# Antibody Fv variants against UPF0102 protein C8E83_0779

Target, UPF0102 protein C8E83_0779 from Actinomycetes: MTKSTRSRELGIRGEQEAAEHLERSGFRILARNWRCAEGEIDIVAHEAATGDVVIVEVKTRRGHGAGHPFEAVSREKLSRLRTLATAWSLAHPGVGCRRRIDVVGVTAWPDDSLTVQHLVAVDL

Starting Fv, numbered sequentially along each chain: VH: EVQLLESGGGLEQPGGSLRLSCVVSGFTISDRDMNWVRQAPGKGLEWVAIIWDFLDFTYHADSVKGRFTISRDDSKNTLFLQMNNLRAEDTAVYYCTTAEFISLGHFRVFWGQGTLVTVSS VL: DIVMTQSPLSLPVSPGEPASISCRSTQSVLIDGHNVLDWYLQKPGQSPQLLIYLASNRASGVPDRFSGSGSGTYFTLKISRVEAEDFGVYYCVQLFQAPLTFGQGTKLEIK

Predicted starting complex, target first:
């Protein structure tokens, strides 16, 4: 199995775990891997408790040792996510502007277990 | 080539029912938001209903809420409007319409040619 | 519901003259700096055709004599020089929030 194939498989696992985490947390998945000319959104979800549309970036990494918290999203990446969130809103007439950006970090450990860290509202 | 073709219009009595269809070609109907818009003779455009490309979400204008239901059949690539308890004020040409979002600066919009619904006693 | 109000409702114009149509919304239609408002032309016997999207962008194939401007709650469609094919009814529509709502229409007609 090539390195490219293993990385793709890890990303698929990470995104699936993120989607399951969101569903367990009271979200409903609206779209996965939504694309436009500006790029791709990993997950779009609806949070019933707030009525928010939530643009979710999924970050998957391998863990080793004691494990470390996911780092803050860089200003450059946040700017790109804001552009994608705008694109999604403009592509879906009548939904309005009630939305936010979350990050879901997934760590894959050597024992093949997954852990999740959900960073809420990183754009506020 | 994107095409939207409405059908199912006709003459009906108040209290009656009709089902409008919009057959779509050139894209997969579940990939886009779909709308019904109507225009009474000599009047302006009135939005009737939307079904978003994310499942289970629809919205209907207050004037038709509870009487009309937007739906789609993905296997037939067809949008529907079920119209129940028709009233004279529902008389209009009914259009299906959709937009294609390409980028922040590039949209395309498509309209069918419309189907006439007449409600009279 | 967001109410869209157009002015004027009837606009007699001779070919070659400019035309200006306004559209006002009861609340802002702005999402992240983008005004979610479109302009349509409906010619007699035809389906509506898109002219301007997001307040100021011309749709493909629309001549540059058409321009849109405005922000928030007030929008203008201008035709720098009206041509014979421009006569018909113009509509603004907000796509910000369901229910989607149209203005009443402005009939551009030969003086």
């Amino acid at each position: 199995m090539t390195k490219s194939t293993r990385s793709r498989e890890l990303g698929i696992r990470g995104e699936q775990e993120a989607a399951e985490h969101l569903e367990r947390s009271g979200f409903r998945i609206l779209a996965r891997n939504w694309r436009c000319a500006e790029g791709e959104i990993d997950i779009v979800a609806h949070e019933a408790a707030t009525g928010d549309v939530v643009i979710v970036e999924v970050k998957t990494r391998r863990g080793h040792g004691a494990g470390h918290p996911f780092e803050a999203v860089s200003r450059e990446k946040l700017s790109r996510l804001r552009t994608l969130a705008t694109a999604w809103s403009l592509a879906h007439p009548g939904v309005g502007c009630r939305r936010r950006i979350d990050v879901v970090g997934v760590t894959a450990w050597p024992d093949d277990s997954l852990t999740v860290q959900h960073l809420v509202a990183v754009d506020l | 080539e994107v095409q939207l073709l409405e059908s199912g219009g006709g003459l009906e009595q108040p209290g009656g029912s009709l089902r409008l269809s919009c057959v779509v070609s050139g894209f997969t109907i579940s990939d886009r938001d779909m709308n019904w818009v109507r225009q009474a003779p000599g009047k302006g455009l009135e939005w009737v209903a939307i079904i978003w490309d994310f499942l289970d979400f629809t919205y209907h204008a207050d004037s038709v809420k509870g009487r009309f239901t937007i739906s789609r059949d993905d296997s037939k690539n067809t949008l529907f409007l079920q119209m129940n308890n028709l009233r004279a004020e529902d008389t209009a040409v009914y259009y299906c319409t959709t937009a294609e979002f390409i980028s922040l600066g590039h949209f395309r919009v498509f309209w069918g040619q419309g189907t006439l619904v007449t409600v009279s006693s | 519901d967001i109410v869209m109000t157009q002015s004027p409702l009837s606009l007699p114009v001779s070919p070659g003259e400019p035309a200006s149509i306004s559209c006002r919304s009861t609340q802002s239609v702005l999402i992240d700096g983008h005004n979610v408002l479109d302009w349509y032309l409906q010619k007699p016997g035809q389906s509506p055709q898109l002219l301007i999207y997001l307040a100021s962008n011309r749709a493909s194939g629309v001549p540059d004599r058409f321009s849109g401007s405005g922000s928030g709650t007030y929008f203008t469609l201008k035709i720098s020089r009206v041509e014979a094919e421009d006569f018909g009814v113009y509509y603004c529509v907000q796509l910000f929030q369901a229910p989607l709502t149209f203005g009443q229409g402005t009939k551009l007609e030969i003086k």

All structures, and all gains or losses in binding, were computed rather than measured.

## 1. Heavy-chain 52, light-chain 97

Heavy-chain p.Trp52Pro + light-chain p.Gln97Arg seemed to hurt predicted binding relative to the starting design, the first template. In CDR-H2, Trp52 had hydrogen-bonded to the target's Pro93 backbone and packed against Gly94 and Val95, while Gln97 in CDR-L3 had only grazed Gly94. Proline lacks tryptophan's hydrogen-bond donor and broad face, but the variant could not be placed reliably, leaving the cause uncertain.

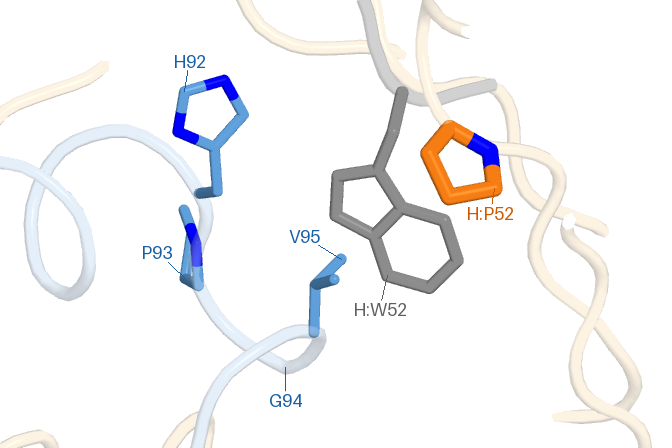
Heavy-chain p.Trp52Pro beside target His92 to Val95, with the old side chain gray, the new one orange and target residues blue. In every panel, a dashed line is a polar contact in that particular model; a bond that most other predictions lack is treated as absent in the text.

## 2. Heavy-chain 53, light-chain 54

My read on heavy-chain p.Asp53Tyr + light-chain p.Leu54Asp was a large loss in predicted affinity. Asp53 had hydrogen-bonded to target His92, and Leu54 in CDR-L2 had rested on target Leu90. No trustworthy complex emerged. Either crowding the histidine or placing a charge against leucine could have been responsible.

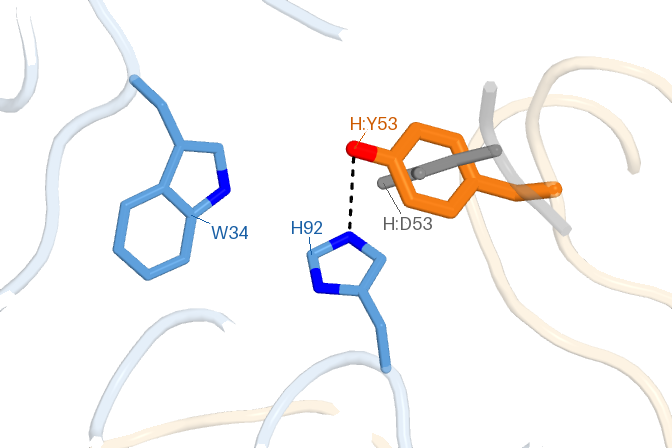
Heavy-chain p.Asp53Tyr with target Trp34 and His92.

## 3. Heavy-chain 103, light-chain 31 and 32

The computed consequence of heavy-chain p.Ser103Pro + light-chain p.Ile31Glu + p.Asp32Glu was greatly weakened binding. Ser103 in CDR-H3 had skimmed target Ala37 and Glu38. In CDR-L1, Ile31 had packed against target Ser89 and Cys97, while Asp32 had hydrogen-bonded to Thr86 and formed a salt bridge with Arg99. With no dependable pose, a stiffened CDR-H3 and a charge replacing isoleucine were only possible explanations.

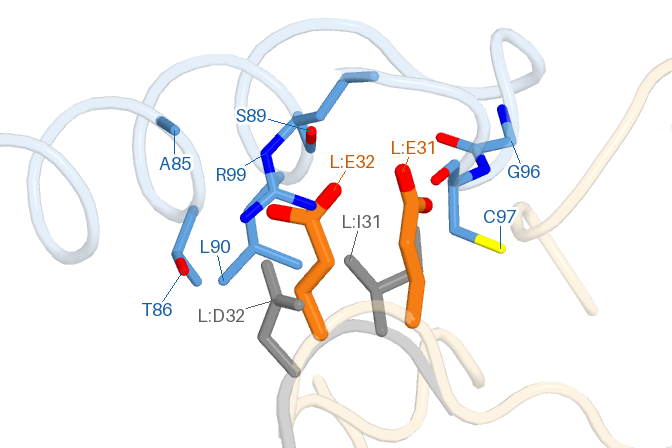
Light-chain p.Ile31Glu + p.Asp32Glu overlaid on the template's pose, near target Thr86, Ser89, Cys97 and Arg99.

## 4. Light-chain 34, 95 and 98

What light-chain p.His34Tyr + p.Leu95Thr + p.Ala98Val did to modelled binding was improve it. In CDR-L1, His34 had packed on target Leu90, and the larger tyrosine also reached Thr86 on the same helix. In CDR-L3, Thr95 gave up leucine's packing on target Pro93, but positions 95 and 98 both kept their backbone hydrogen bonds to Gly94. Wider coverage of the helix may have helped, although no mutation was isolated. This variant became the template.

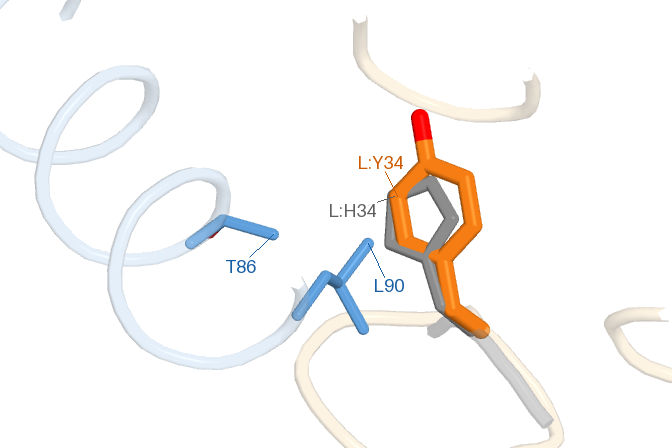
Light-chain p.His34Tyr with target Thr86 and Leu90.

## 5. Heavy-chain 57, light-chain 95

With heavy-chain p.Phe57Met + light-chain p.Thr95Leu, predicted affinity rose above the template's. Phe57 in CDR-H2 had packed against target Arg28 and Leu30, whereas methionine only brushed Arg28. The restored Leu95 kept the backbone bond to target Gly94, and light-chain Ile31 lost its packing on target Ser89. These contacts did not explain the gain. Both mutations were carried into the new template.

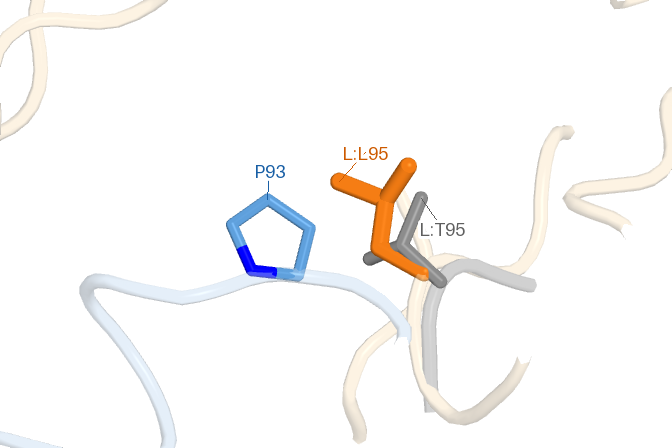
Light-chain p.Thr95Leu beside target Pro93.

## 6. Heavy-chain 53 and 57, light-chain 32

Heavy-chain p.Asp53Leu + p.Met57Leu + light-chain p.Asp32Pro pushed predicted binding sharply downward. Leu53 packed against target His92 without aspartate's hydrogen bond, although heavy-chain Asp33 supplied one. Leu57, like methionine, hardly touched target Arg28. Pro32 lost the hydrogen bond to target Thr86 and the salt bridge to Arg99, and light-chain Phe96 lost its backbone bond to target Gly96. Removing both aspartates' polar contacts was the likeliest cost.

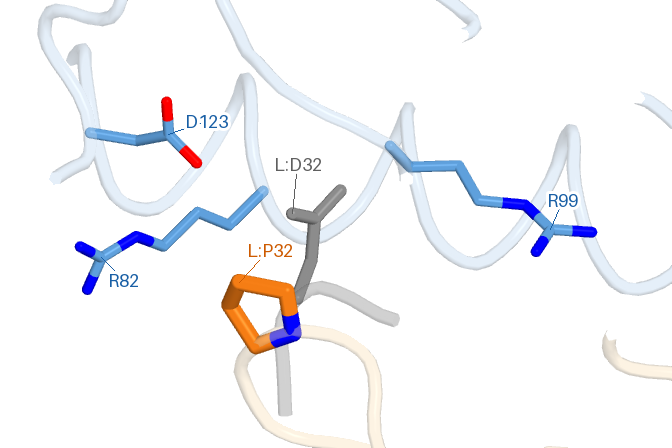
Light-chain p.Asp32Pro near target Arg82, Arg99 and Asp123, with the template overlaid on the new pose.

## 7. Heavy-chain 52 and 103, light-chain 31

The heavy-chain p.Trp52Ser + p.Ser103His + light-chain p.Ile31Thr change seemed to hurt badly in the model. Ser52 made no lasting contact, apparently too short to replace tryptophan against target Pro93 to Val95. His103 and Thr31 stayed marginal, like their predecessors, and the bond from light-chain Phe96 to target Gly96 disappeared. Losing the indole ring plausibly mattered most.

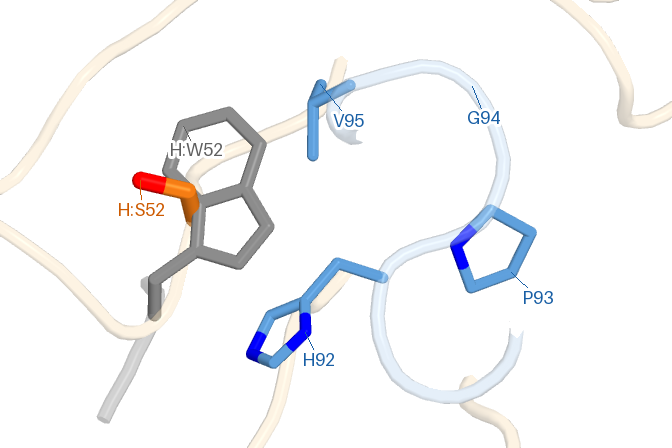
Heavy-chain p.Trp52Ser with target His92 to Val95.

## 8. Light-chain 34 and 100

I read light-chain p.Tyr34Lys + p.Leu100Phe as a steep drop in expected affinity. Lys34 kept tyrosine's packing on target Leu90 but not Thr86. In CDR-L3, Phe100 pressed on target Pro93 and Gly94, where leucine had only grazed Gly94. However, light-chain Phe96 and Val98 lost their backbone bonds to that loop, and heavy-chain Leu55 left target Leu30. The new ring may have wedged the backbones apart.

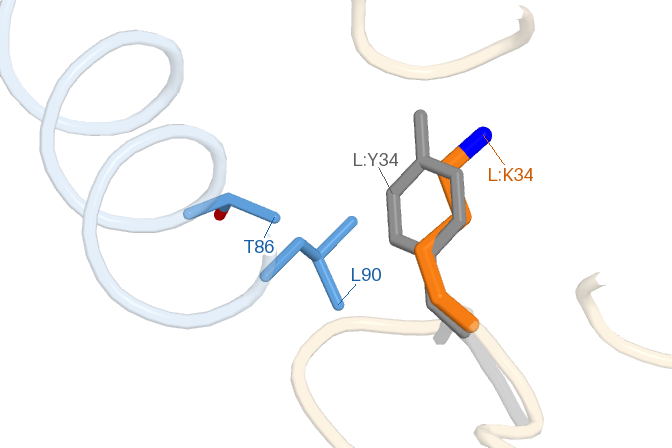
Light-chain p.Tyr34Lys with target Thr86 and Leu90.

## 9. Heavy-chain 55, light-chain 100

The predicted consequence of heavy-chain p.Leu55Met + light-chain p.Leu100Phe was weakened binding. Leu55 in CDR-H2 had covered target Arg28 and Leu30, but methionine kept only Arg28. Phe100 again packed on target Pro93 and Gly94, and light-chain Leu95, Phe96 and Val98 all lost their backbone bonds. Similar damage with a different partner mutation suggested that phenylalanine was too bulky here.

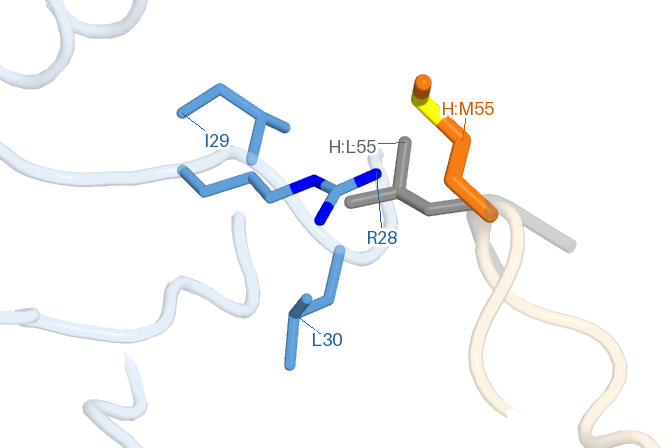
Heavy-chain p.Leu55Met beside target Arg28, Ile29 and Leu30.

## 10. Heavy-chain 50 and 52

What heavy-chain p.Ile50Leu + p.Trp52Asn did to computed binding was reduce it. Position 50 in CDR-H2 remained peripheral. Asn52 lost tryptophan's bond to target Pro93 and scarcely reached Val95, so a hydrogen-bond donor alone seemed insufficient. Heavy-chain Tyr59 replaced Phe54 against target Val95, and light-chain Ile31 gained target Cys97, but light-chain Phe96 lost its backbone bond.

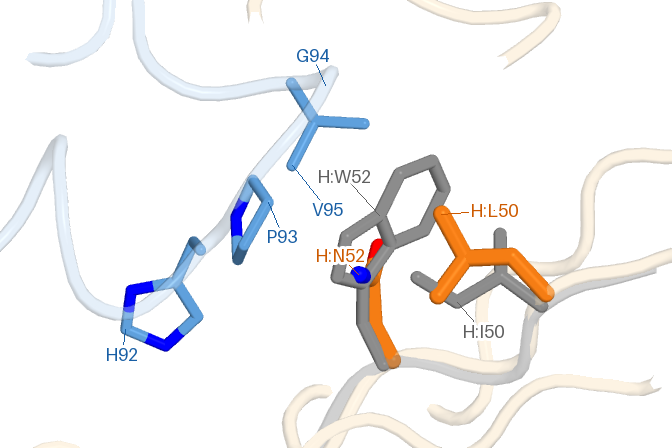
Heavy-chain p.Ile50Leu + p.Trp52Asn with target His92 to Val95.

## 11. Heavy-chain 101, light-chain 32 and 54

The affinity of heavy-chain p.Phe101Trp + light-chain p.Asp32Glu + p.Leu54Trp was predicted to sink below the template's. In CDR-H3, Trp101 kept phenylalanine's contacts with target Cys36, Ala87, Leu90 and Ala91 and added Trp34. The longer Glu32 retained the salt bridge to target Arg99 but lost the Thr86 hydrogen bond. Trp54 stayed on target Leu90, while heavy-chain Phe107 left it. The missing bond, or crowding by two large rings, may have outweighed the added packing.

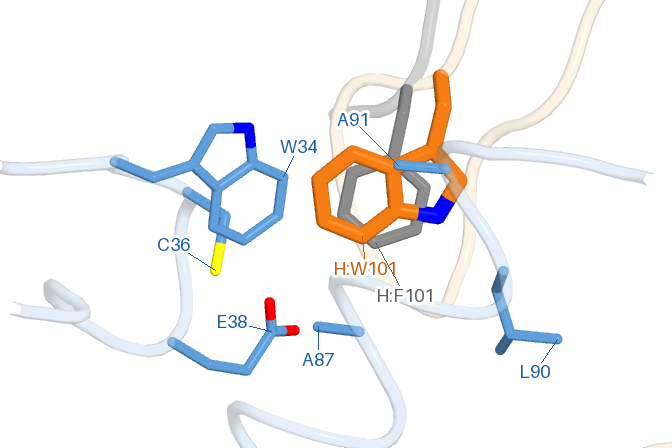
Heavy-chain p.Phe101Trp among target Trp34, Cys36, Glu38, Ala87, Leu90 and Ala91.

## 12. Heavy-chain 52 and 102

Heavy-chain p.Trp52Ile + p.Ile102Phe moved modelled binding downward. Ile52 kept only target Val95, suggesting that hydrophobicity alone could not replace tryptophan. In CDR-H3, Phe102 turned a faint contact into packing on target Cys36 and Ala37, with a backbone bond to Ala37. However, heavy-chain Phe101 lost target Cys36, and heavy-chain Leu104 lost its backbone bond to target Glu38. Gains elsewhere, including a salt bridge from heavy-chain Asp56 to target Arg28, did not compensate.

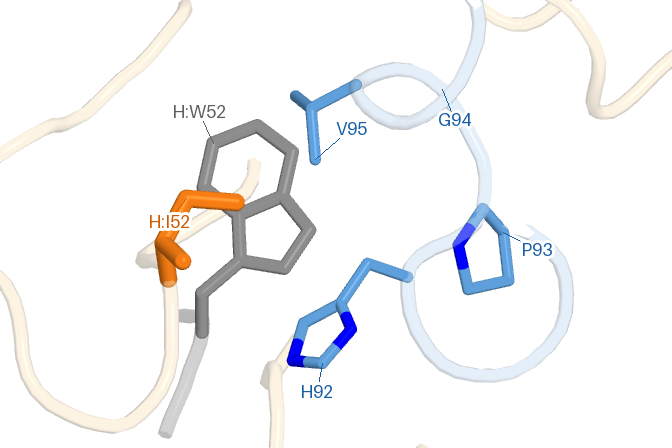
Heavy-chain p.Trp52Ile with target His92 to Val95.

## 13. Heavy-chain 54, light-chain 54

The heavy-chain p.Phe54Asn + light-chain p.Leu54Met change appeared to hurt predicted binding. Phe54 in CDR-H2 had nestled among target Leu30, Trp88, His92 and Val95. The small, polar asparagine only brushed Leu30, and heavy-chain Leu55 lost target Arg28. Since light-chain Met54 still packed on target Leu90, vacating the largely hydrophobic patch was the more likely cause.

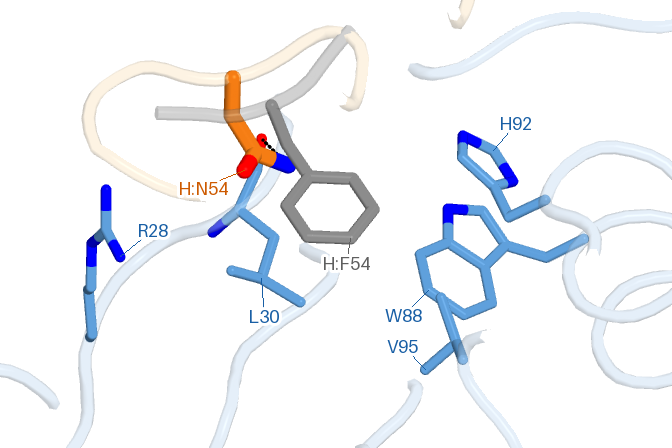
Heavy-chain p.Phe54Asn among target Arg28, Leu30, Trp88, His92 and Val95.

## 14. Light-chain 95 and 96

My read on light-chain p.Leu95Arg + p.Phe96Glu was a probable loss in computed affinity. Both positions kept their backbone bonds, and Arg95 added a hydrogen bond to the target's Leu90 backbone and packing on Pro93. Heavy-chain Asp33 gained target Pro93, while heavy-chain Phe107 lost target Leu90. The contacts did not clearly explain the result, though desolvating two charges beside an uncharged loop could have been costly.

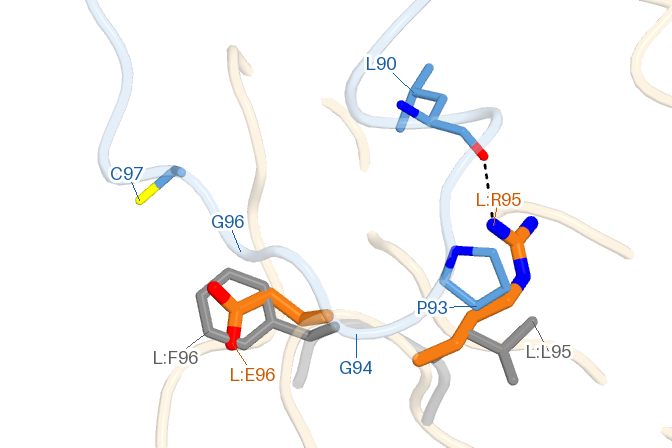
Light-chain p.Leu95Arg + p.Phe96Glu with target Leu90, Pro93, Gly94, Gly96 and Cys97.

## 15. Heavy-chain 101 and 107

The modelled consequence of heavy-chain p.Phe101Tyr + p.Phe107Ile was strengthened binding. Tyr101 preserved the ring's packing on target Cys36, Ala87, Leu90 and Ala91, and added packing and a hydrogen bond with Glu38. Ile107, also in CDR-H3, lost phenylalanine's contact with target Leu90, as did light-chain Leu54. A hydroxyl meeting a carboxylate offered a plausible explanation, though the mutations were not separated. This variant became the template.

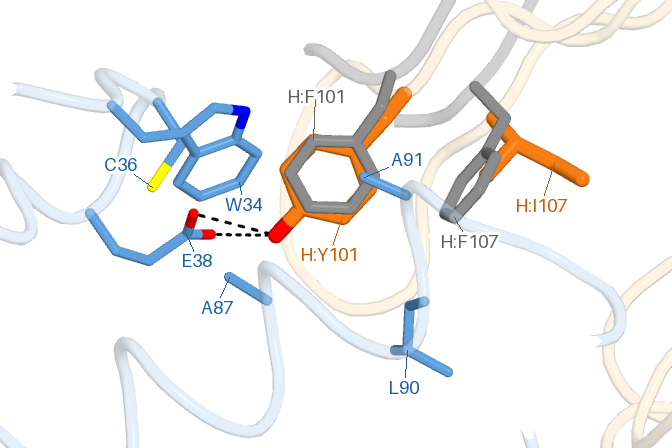
Heavy-chain p.Phe101Tyr + p.Phe107Ile with target Cys36, Glu38, Ala87, Leu90 and Ala91.

## 16. Heavy-chain 50, light-chain 97

What heavy-chain p.Ile50Arg + light-chain p.Gln97Leu did to expected binding was lower it. Where isoleucine had grazed target Pro93, Arg50 hydrogen-bonded to its backbone. Heavy-chain Trp52 lost that same bond and its Gly94 packing, and heavy-chain Phe54 lost target Val95. Leu97 remained marginal, although light-chain Phe96 gained backbone bonds to target Gly94 and Val95. Arginine seemed to compete with tryptophan for the loop.

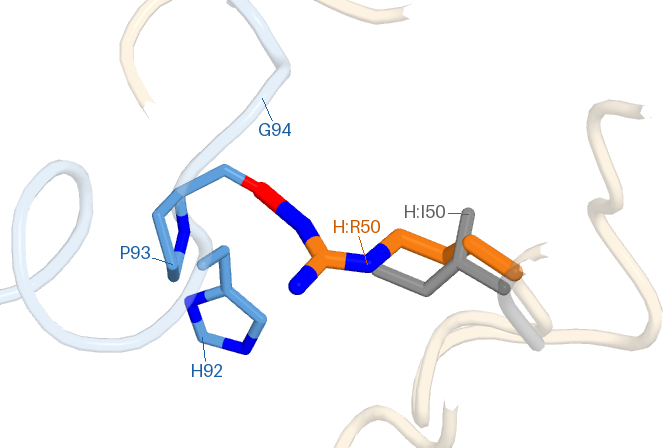
Heavy-chain p.Ile50Arg with target His92, Pro93 and Gly94.

## Final design and target preferences

Variant 15 was the best overall, with a confidently modelled interface and far better predicted binding than the start. It carried heavy-chain p.Phe57Met + p.Phe101Tyr + p.Phe107Ile and light-chain p.His34Tyr + p.Ala98Val.

Final sequence: VH: EVQLLESGGGLEQPGGSLRLSCVVSGFTISDRDMNWVRQAPGKGLEWVAIIWDFLDMTYHADSVKGRFTISRDDSKNTLFLQMNNLRAEDTAVYYCTTAEYISLGHIRVFWGQGTLVTVSS VL: DIVMTQSPLSLPVSPGEPASISCRSTQSVLIDGYNVLDWYLQKPGQSPQLLIYLASNRASGVPDRFSGSGSGTYFTLKISRVEAEDFGVYYCVQLFQVPLTFGQGTKLEIK

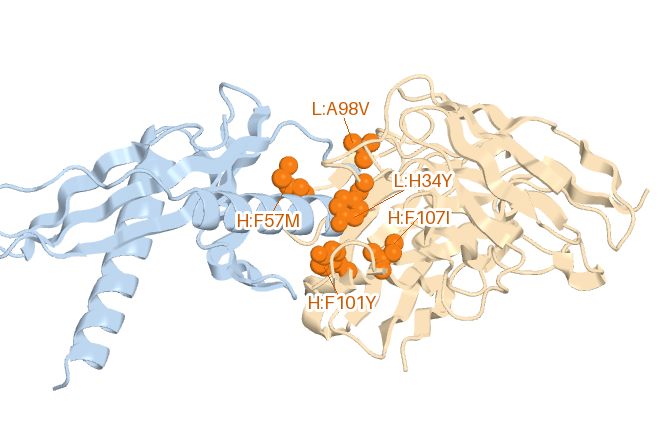
The final complex, with the target pale blue, the binder pale orange and side chains that differ from the start as orange spheres.

At the target's His92 to Gly96 loop, the predictions favored heavy-chain Trp52 for combined packing and hydrogen bonding, heavy-chain Asp53 as a polar partner for His92, and backbone bonds from light-chain Leu95, Phe96 and Val98. Hydrophobic heavy-chain Phe54 and Leu55 covered the neighboring patch around target Leu30.

Along the target's Thr86 to Ala91 helix, they favored tyrosines at light-chain 34 and heavy-chain 101, the latter also bonding to target Glu38 alongside the backbone of heavy-chain Leu104. A short acid, light-chain Asp32, engaged both target Thr86 and Arg99.

The predictions argued against replacing those aspartates or the rings at heavy-chain 52 and 54, adding bulk at light-chain 100, or introducing charges beside the target's loop. Because mutations always came in groups, each preference remained an inference, but new contacts seemed to offer little when they displaced established ones.